Researcher: How does a small protein grip a site that combines a strand's polar backbone with the greasy face of a helix? That is the problem posed by this archaeal gingipain domain-containing protein.

The target sequence is: MYTKEEAKKVIEFALSMGGKTATVIIDDSLWPFKTEMTLTKCDPWWDSGGNLRTNPRYNIDWDTRDTTTGTILAMGSFDFNDLEDGAEKLARQINESKAYLFMGGVAVSSPCSTER

The starting minibinder is: QSTITARQKKEDGSPSVVEVLLRLARIFFGADVEPTRLSDVVAVVRAGGYRIVARQYDDDDDVTYRFVLTPLN

Predicted starting complex, target first:
């Protein structure tokens, strides 16, 4: 999930599952982290003033975990209404979290170095 | 090799693994596969440079679909 186009495809795939909530996991064997993305279709709601609110339409919760320990290394959540905005937010947040983890963060080396 | 996994609650729906595969091919590989044969889906994915293996896993609450994409070369 490194480009807006790829993030858009992942969101479209989650929506195609047809449920209120769907989880999609994209995994690459060369990357020691696993990113899980959960899309929820939000219901309309009544605010305290009695107004019907139809925003946000969607929510995404995501996390990135160490594949060996299961420890959450990064996570985020955001709301969106249209696919282009959601794809941009998802791609940006995932890319920023990976850059942090790679460059100076927790994951300087694989936790499973003894297996590799 | 890449893996795409999708999971949702069974109460929300449990489409067949073939239905999910068709959607995956349309979305990720640009195929117009509805209504199409499974062999056509495999051919589109192969033309994209991959072999695909699809599995379905069920537990008490969730249905999970796992797709393993292996580069052809």
């Amino acid at each position: 999930m490194y480009t807006k186009e790829e993030a858009k495809k992942v969101i479209e795939f989650a929506l195609s599952m047809g449920g209120k909530t769907a989880t999609v996991i994209i995994d690459d064997s060369l990357w020691p982290f696993k990113t899980e993305m959960t899309l929820t279709k939000c219901d309309p709601w009544w605010d305290s003033g009695g107004n019907l609110r139809t925003n946000p339409r969607y929510n995404i919760d995501w996390d990135t975990r160490d594949t060996t320990t299961g420890t959450i290394l990064a996570m985020g959540s955001f709301d969106f209404n249209d696919l282009e905005d959601g794809a941009e937010k998802l791609a940006r947040q995932i890319n920023e979290s990976k850059a942090y983890l790679f460059m100076g963060g927790v994951a300087v080396s694989s936790p499973c170095s003894t297996e590799r | 090799q890449s893996t795409i996994t999708a999971r949702q609650k069974k109460e929300d729906g449990s489409p067949s693994v073939v239905e999910v595969l068709l959607r995956l091919a349309r979305i990720f590989f640009g195929a117009d596969v509805e209504p199409t044969r499974l062999s056509d889906v495999v051919a589109v994915v192969r033309a994209g440079g991959y072999r695909i293996v699809a599995r379905q896993y069920d537990d008490d609450d969730d249905v999970t679909y796992r797709f393993v994409l292996t580069p052809l070369n």

Modeller: All structures and binding changes here come from computed models of the interface, not from measurement. The binder's first strand pairs with the backbone of target Thr23, Ile25 and Asp27. That strand and the binder's first helix also cover target Phe13 and Met17. Each variant is compared with the template, meaning the best design so far.

Researcher: What happens on changing binder Thr3 to Ile?

Modeller: Thr3, in the first strand, pairs with the backbone of target Asp27. The substitution is predicted to be tolerated, with no real gain, so the template stays. Ile keeps the pairing, which needs no particular side chain, and also rests against Asp27.

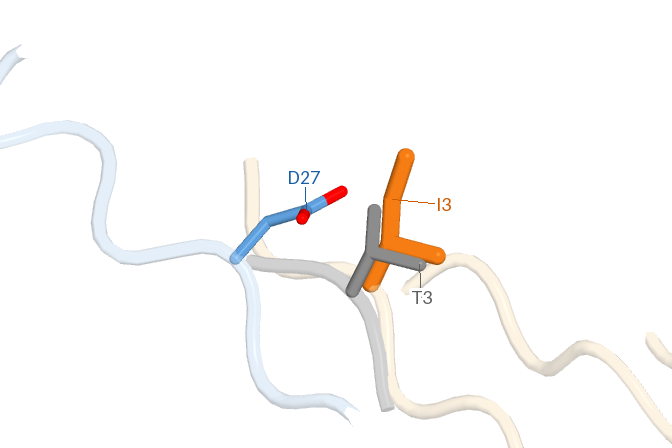
Thr3 to Ile beside target Asp27, with the old side chain gray, the new one orange and the target blue. Each close-up shows one of several predicted models, with close polar atoms joined by dashes; the text goes by what most predictions agree on, which may be fewer bonds.

Researcher: And Ala6 to Glu with Phe28 to Leu?

Modeller: Strand residue Ala6 touches target Phe13 and Met17, while helix residue Phe28 lies against target Lys9, Val10 and Phe13. Predicted affinity decreases sharply, and no reliable bound structure emerges. Burying a charge or losing the ring's broad surface could each be responsible.

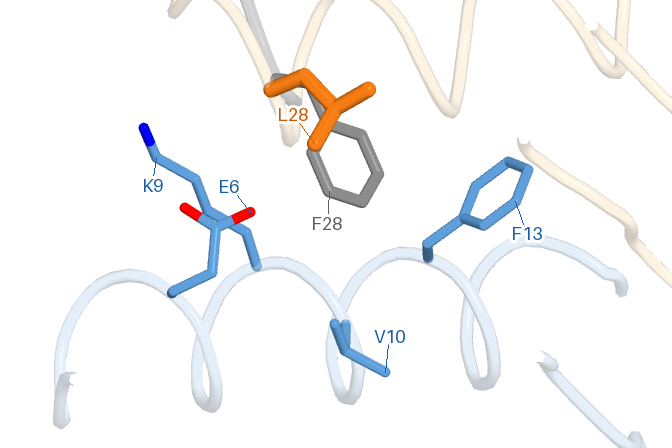
Phe28 to Leu, overlaid on the template's pose, near target Glu6, Lys9, Val10 and Phe13.

Researcher: What about Ile4 to Lys with Arg23 to Glu?

Modeller: Ile4, on the strand, contacts target Phe13 and Ile26. Arg23, on the helix, touches target Ser16 and hydrogen-bonds to its backbone. The pair is predicted to be very damaging, leaving the binder's placement uncertain. Lys brings charge to a nonpolar patch and Glu cannot donate Arg's hydrogen bond, so either may matter.

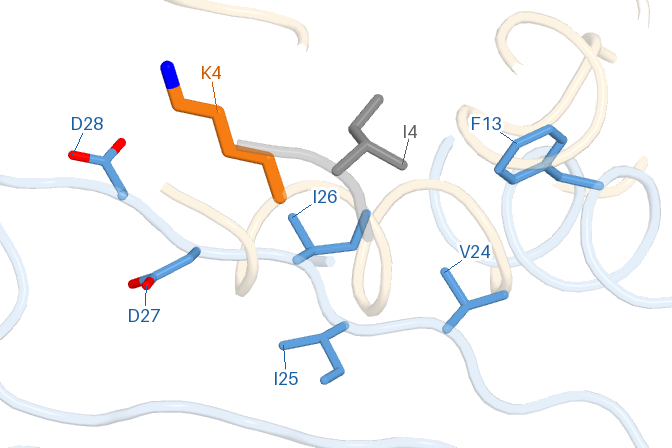
Ile4 to Lys, overlaid on the template's pose, near target Phe13 and Ile26.

Researcher: Suppose we take Arg23 to Leu and Phe28 to Ala?

Modeller: Both face the target helix, Arg23 at Ser16 and Phe28 around Val10. This is predicted to diminish binding greatly, with no dependable geometry. Plausibly the binder helix loses both a polar anchor and nonpolar bulk.

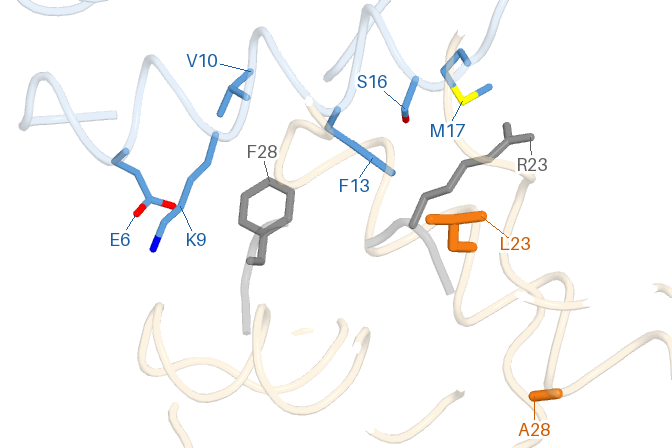
Arg23 to Leu and Phe28 to Ala, overlaid on the template's pose, near target Val10, Phe13 and Ser16.

Researcher: How about Asp12 to Glu with Asp58 to Glu?

Modeller: Loop residue Asp12 touches target Gly19, whereas Asp58, in the fourth strand, has no lasting target contact. Predicted affinity increases, and this variant becomes the template. Neither Glu holds onto the target, but binder Ile4, Tyr50 and Leu69 now reach target Val106, while Ile4 leaves target Ile26. A shift in seating may help, though the contacts do not explain either substitution's part.

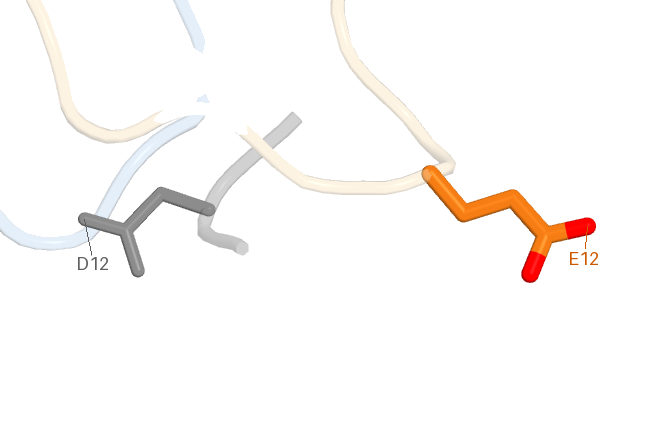
Asp12 to Glu, with the earlier binder overlaid on the new pose and no target residue close enough to draw.

Researcher: What of Thr5 to Phe with Phe29 to Glu?

Modeller: Thr5 pairs with and leans on target Ile25. In this template, helix residue Phe29 touches target Val106 and Pro111. The combination is predicted to be severely damaging, and the pose is unresolved. A ring might crowd the paired strands, or Glu might suit its nonpolar neighbours poorly.

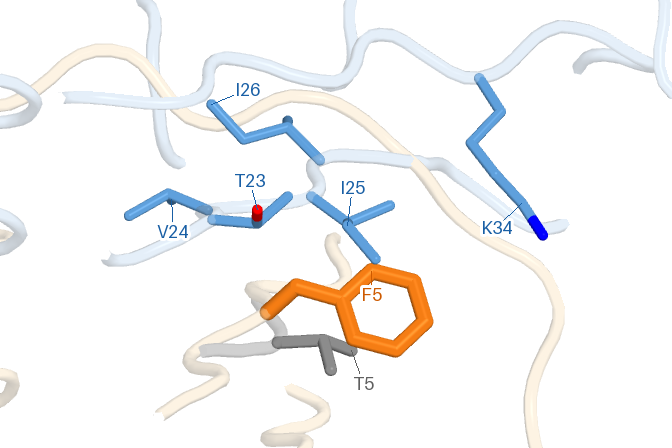
Thr5 to Phe, overlaid on the template's pose, near target Thr23, Ile25 and Lys34.

Researcher: And Thr3 to Arg?

Modeller: Here Thr3 has a hydrogen bond to target Asp27 besides the backbone pairing. The substitution is predicted to diminish binding. Arg keeps the pairing and forms a salt bridge with Asp27, and binder Glu12 gains hydrogen bonds to target Thr21, but binder Ile4, Tyr50 and Leu69 leave target Val106. Apparently the new polar contacts do not repay the rearrangement.

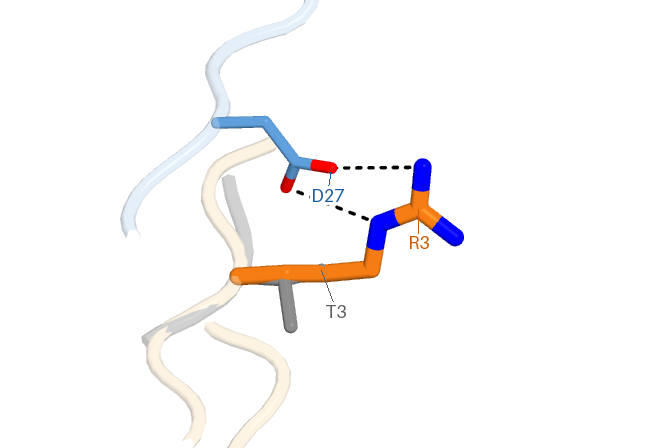
Thr3 to Arg beside target Asp27.

Researcher: What does Ala6 to Tyr with Phe29 to Leu do?

Modeller: Ala6 sits against target Phe13 and Met17, and Phe29 against target Val106 and Pro111. Predicted affinity decreases steeply. Tyr keeps Ala's partners and adds target Ala22, but Leu makes no persistent contact. Binder Ile4 loses target Phe13 and Val106, and binder Gln8 loses its hydrogen bond to Met17. The bulky Tyr may displace its neighbours, although Leu could share the blame.

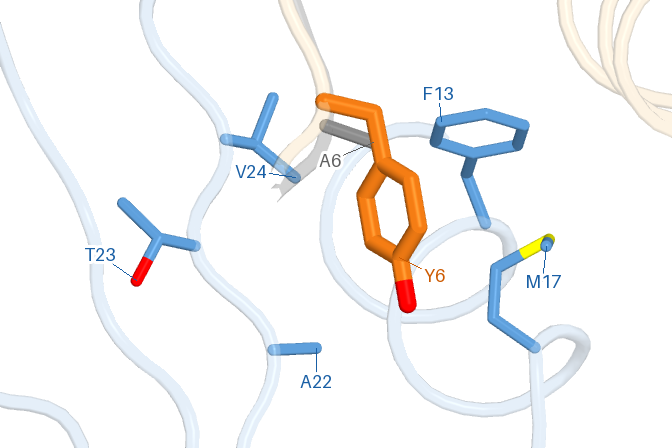
Ala6 to Tyr among target Phe13, Met17 and Ala22.

Researcher: How does Arg7 to Glu fare?

Modeller: Arg7 pairs with and rests on target Thr23, and forms a salt bridge with target Glu36. Reversing its charge is predicted to be highly damaging. No trustworthy pose results, but repulsion from Glu36 is a likely cause.

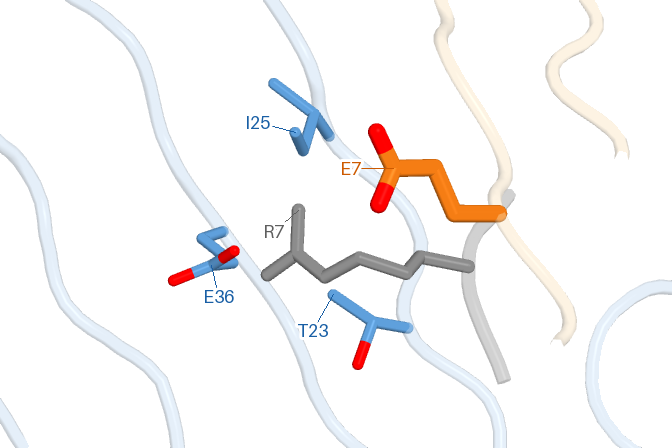
Arg7 to Glu near target Thr23, Ile25 and Glu36.

Researcher: And Arg7 to Gln?

Modeller: This replaces the same partner of target Thr23 and Glu36 with a neutral residue. Predicted affinity decreases, though less than with Glu. The backbone pairing survives, but the salt bridge and the packing against Thr23 go, as do several contacts with target Val106. Together, the two variants suggest that positive charge matters here.

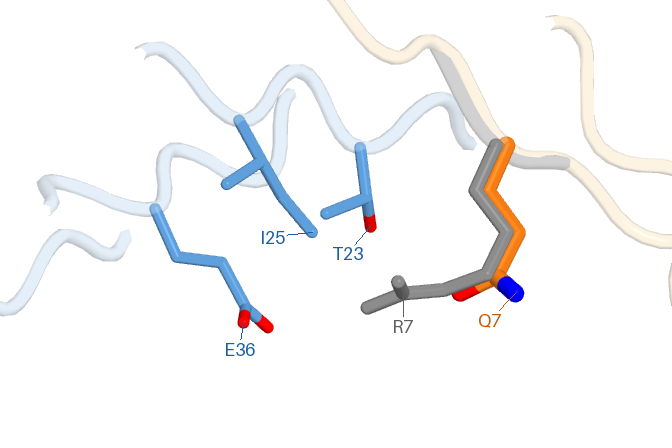
Arg7 to Gln near target Thr23, Ile25 and Glu36.

Researcher: What about Ala6 to Trp with Phe29 to Met?

Modeller: Again Ala6 starts on target Phe13 and Met17, and Phe29 on target Val106 and Pro111. The pair is predicted to diminish binding drastically, and the binder cannot be placed reliably. Trp is probably too large, but its effect is not separated from that of Met.

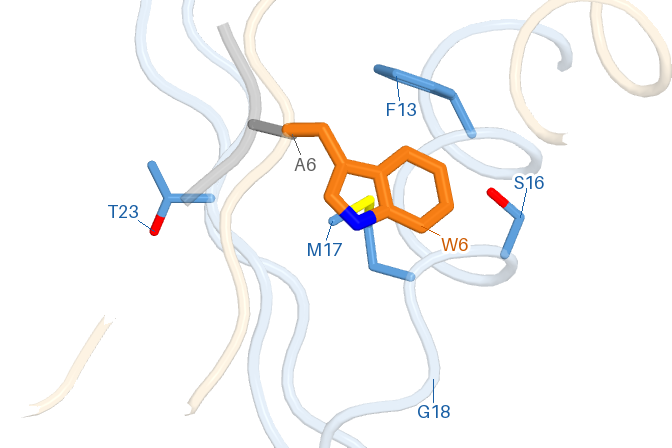
Ala6 to Trp, overlaid on the template's pose, near target Phe13, Ser16 and Met17.

Researcher: And Tyr50 to Glu?

Modeller: Tyr50, in the fourth strand, touches target Val106. The substitution is predicted to boost binding and joins the template. Glu has no stable target contact, but binder Phe28 gains a backbone hydrogen bond to target Lys9, and binder Phe67 meets target Phe13. Meanwhile, binder Gln1 releases target Ser29, and Ile4 leaves Phe13. The benefit seems indirect, perhaps a better fit against the target helix.

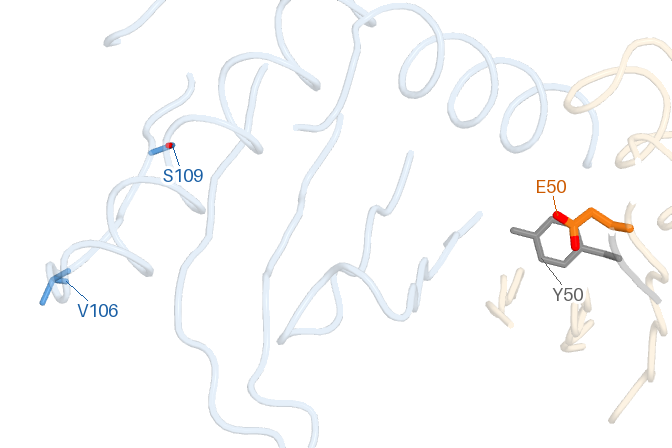
Tyr50 to Glu near target Val106 and Ser109.

Researcher: What follows from Gln8 to Phe with Phe67 to Asn?

Modeller: Gln8, in the first strand, touches target Met17, and Phe67, in the fifth, touches target Phe13. Predicted affinity decreases greatly, without a credible bound arrangement. Crowding at position 8 or lost nonpolar cover at position 67 could explain it.

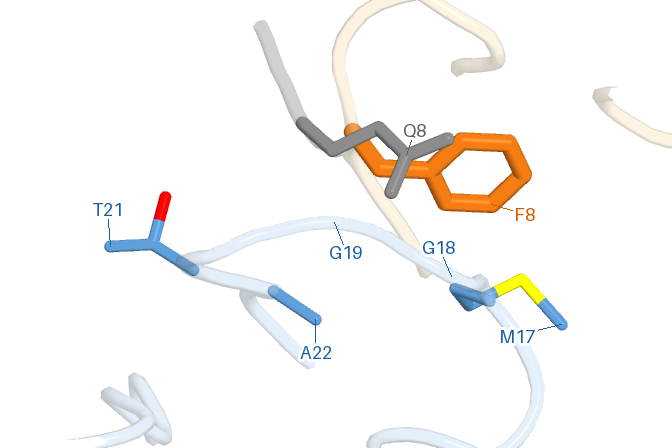
Gln8 to Phe near target Met17, Gly19 and Thr21.

Researcher: What does Ala6 to Glu do alone?

Modeller: Ala6 still nestles against target Phe13 and Met17. This single substitution is predicted to be very damaging. Glu touches both and also target Val24, so the likely cost is stripping water from a charge in a nonpolar pocket. Added contact need not mean a better fit.

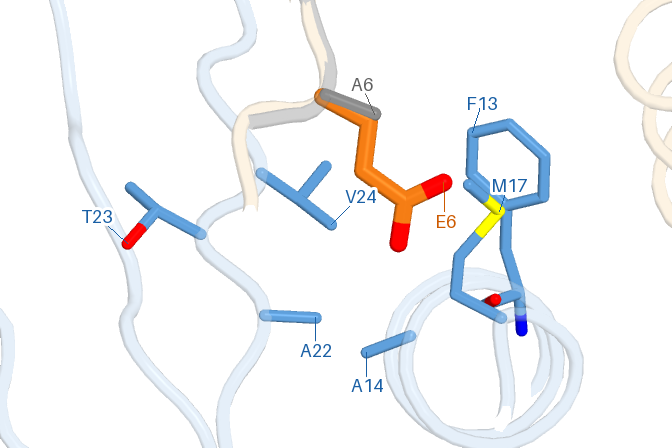
Ala6 to Glu among target Phe13, Met17 and Val24.

Researcher: And Ser2 to Leu with Thr3 to Ile?

Modeller: Ser2, on the first strand, only grazes target Asp27, whose backbone pairs with Thr3. Predicted affinity decreases. Leu reaches target Asp28 and Ile keeps the pairing. Binder Gln1 and Ile4 regain target Ser29 and Phe13, but the Phe28 hydrogen bond and Phe67 contact vanish, perhaps a poor trade. Ile3 alone is tolerated in the starting design, which casts suspicion on Leu2 without proof.

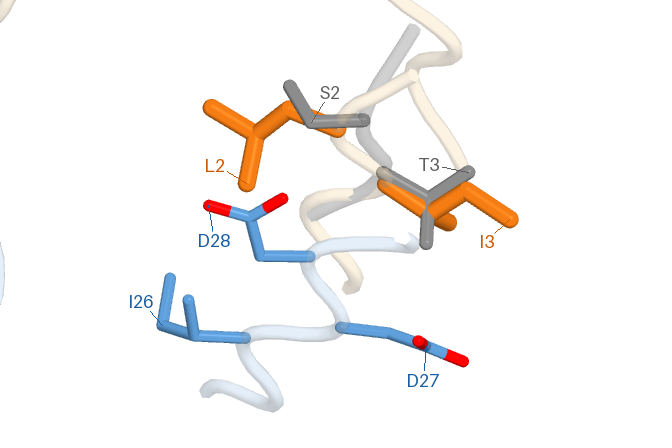
Ser2 to Leu and Thr3 to Ile beside target Ile26, Asp27 and Asp28.

Researcher: How about Ile4 to Glu with Arg23 to Gln?

Modeller: In this template Ile4 contacts target Ile26, and Arg23 hydrogen-bonds to the backbone of target Ser16. The variant is predicted to be severely damaging, with its position unclear. Charge beside Ile26 may be costly, and the shorter Gln may not reach Ser16.

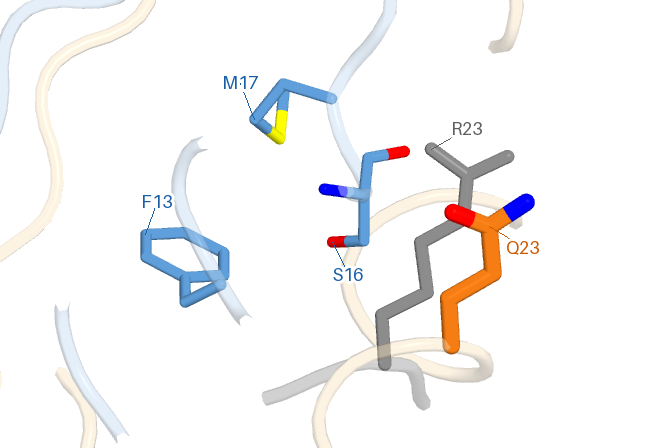
Arg23 to Gln near target Phe13, Ser16 and Met17.

Researcher: And Val20 to Glu with Leu24 to Ile?

Modeller: Both helix residues press against target Phe13. The pair is predicted to diminish binding strongly, and no convincing complex emerges. Charge beside the ring is a plausible cause, though Ile's different branching may contribute.

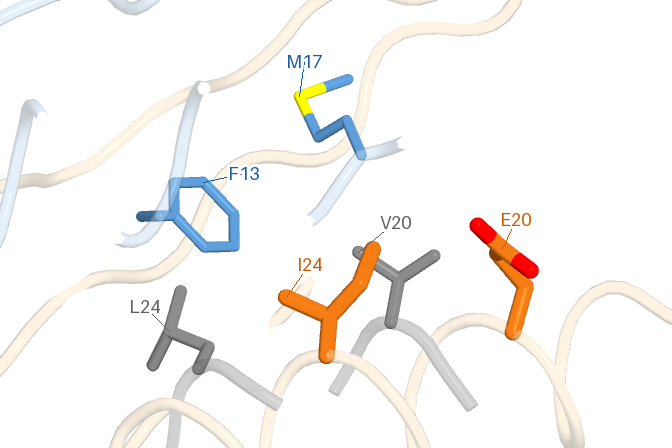
Val20 to Glu and Leu24 to Ile near target Phe13 and Met17.

Researcher: Which design comes out best?

Modeller: The one carrying Asp12 to Glu, Asp58 to Glu and Tyr50 to Glu. It has a confidently modelled interface and is predicted to bind better than the start.

Its sequence is: QSTITARQKKEEGSPSVVEVLLRLARIFFGADVEPTRLSDVVAVVRAGGERIVARQYEDDDDVTYRFVLTPLN

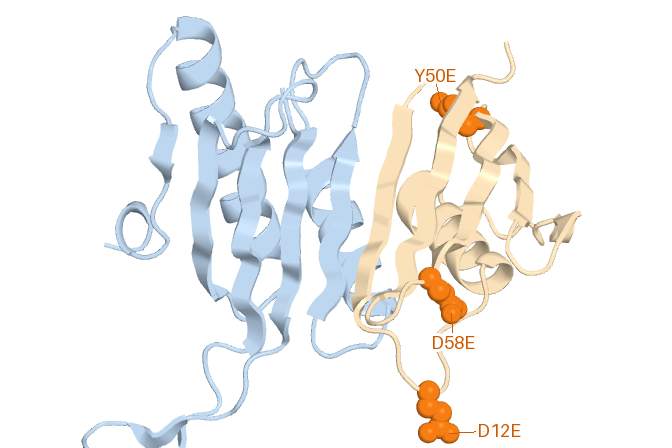
The final complex, with the target pale blue, the binder pale orange and the substituted side chains as orange spheres.

Researcher: So what does this target want from a binder?

Modeller: The predictions favor a strand that pairs through binder Thr3, Thr5 and Arg7 with target Asp27, Ile25 and Thr23, with the positive Arg7 facing target Glu36. They favor small, nonpolar Ala6 against target Phe13 and Met17. Around it, nonpolar binder Val20, Leu24, Ile27, Phe28 and Phe67 enclose Phe13, while binder Gln8 and Tyr65 cover Met17. Binder Ile4 meets target Ile26, and Arg23 donates a hydrogen bond to target Ser16.

They disfavor an acid at position 6 or 7, Gln at 7 and Arg at 3. Large rings at positions 5, 6 and 8, charges at 4 and 20, and smaller residues at 28 also look risky, though that evidence comes from paired substitutions. The favored changes leave these core side chains in place and put Glu at positions that end up outside the interface.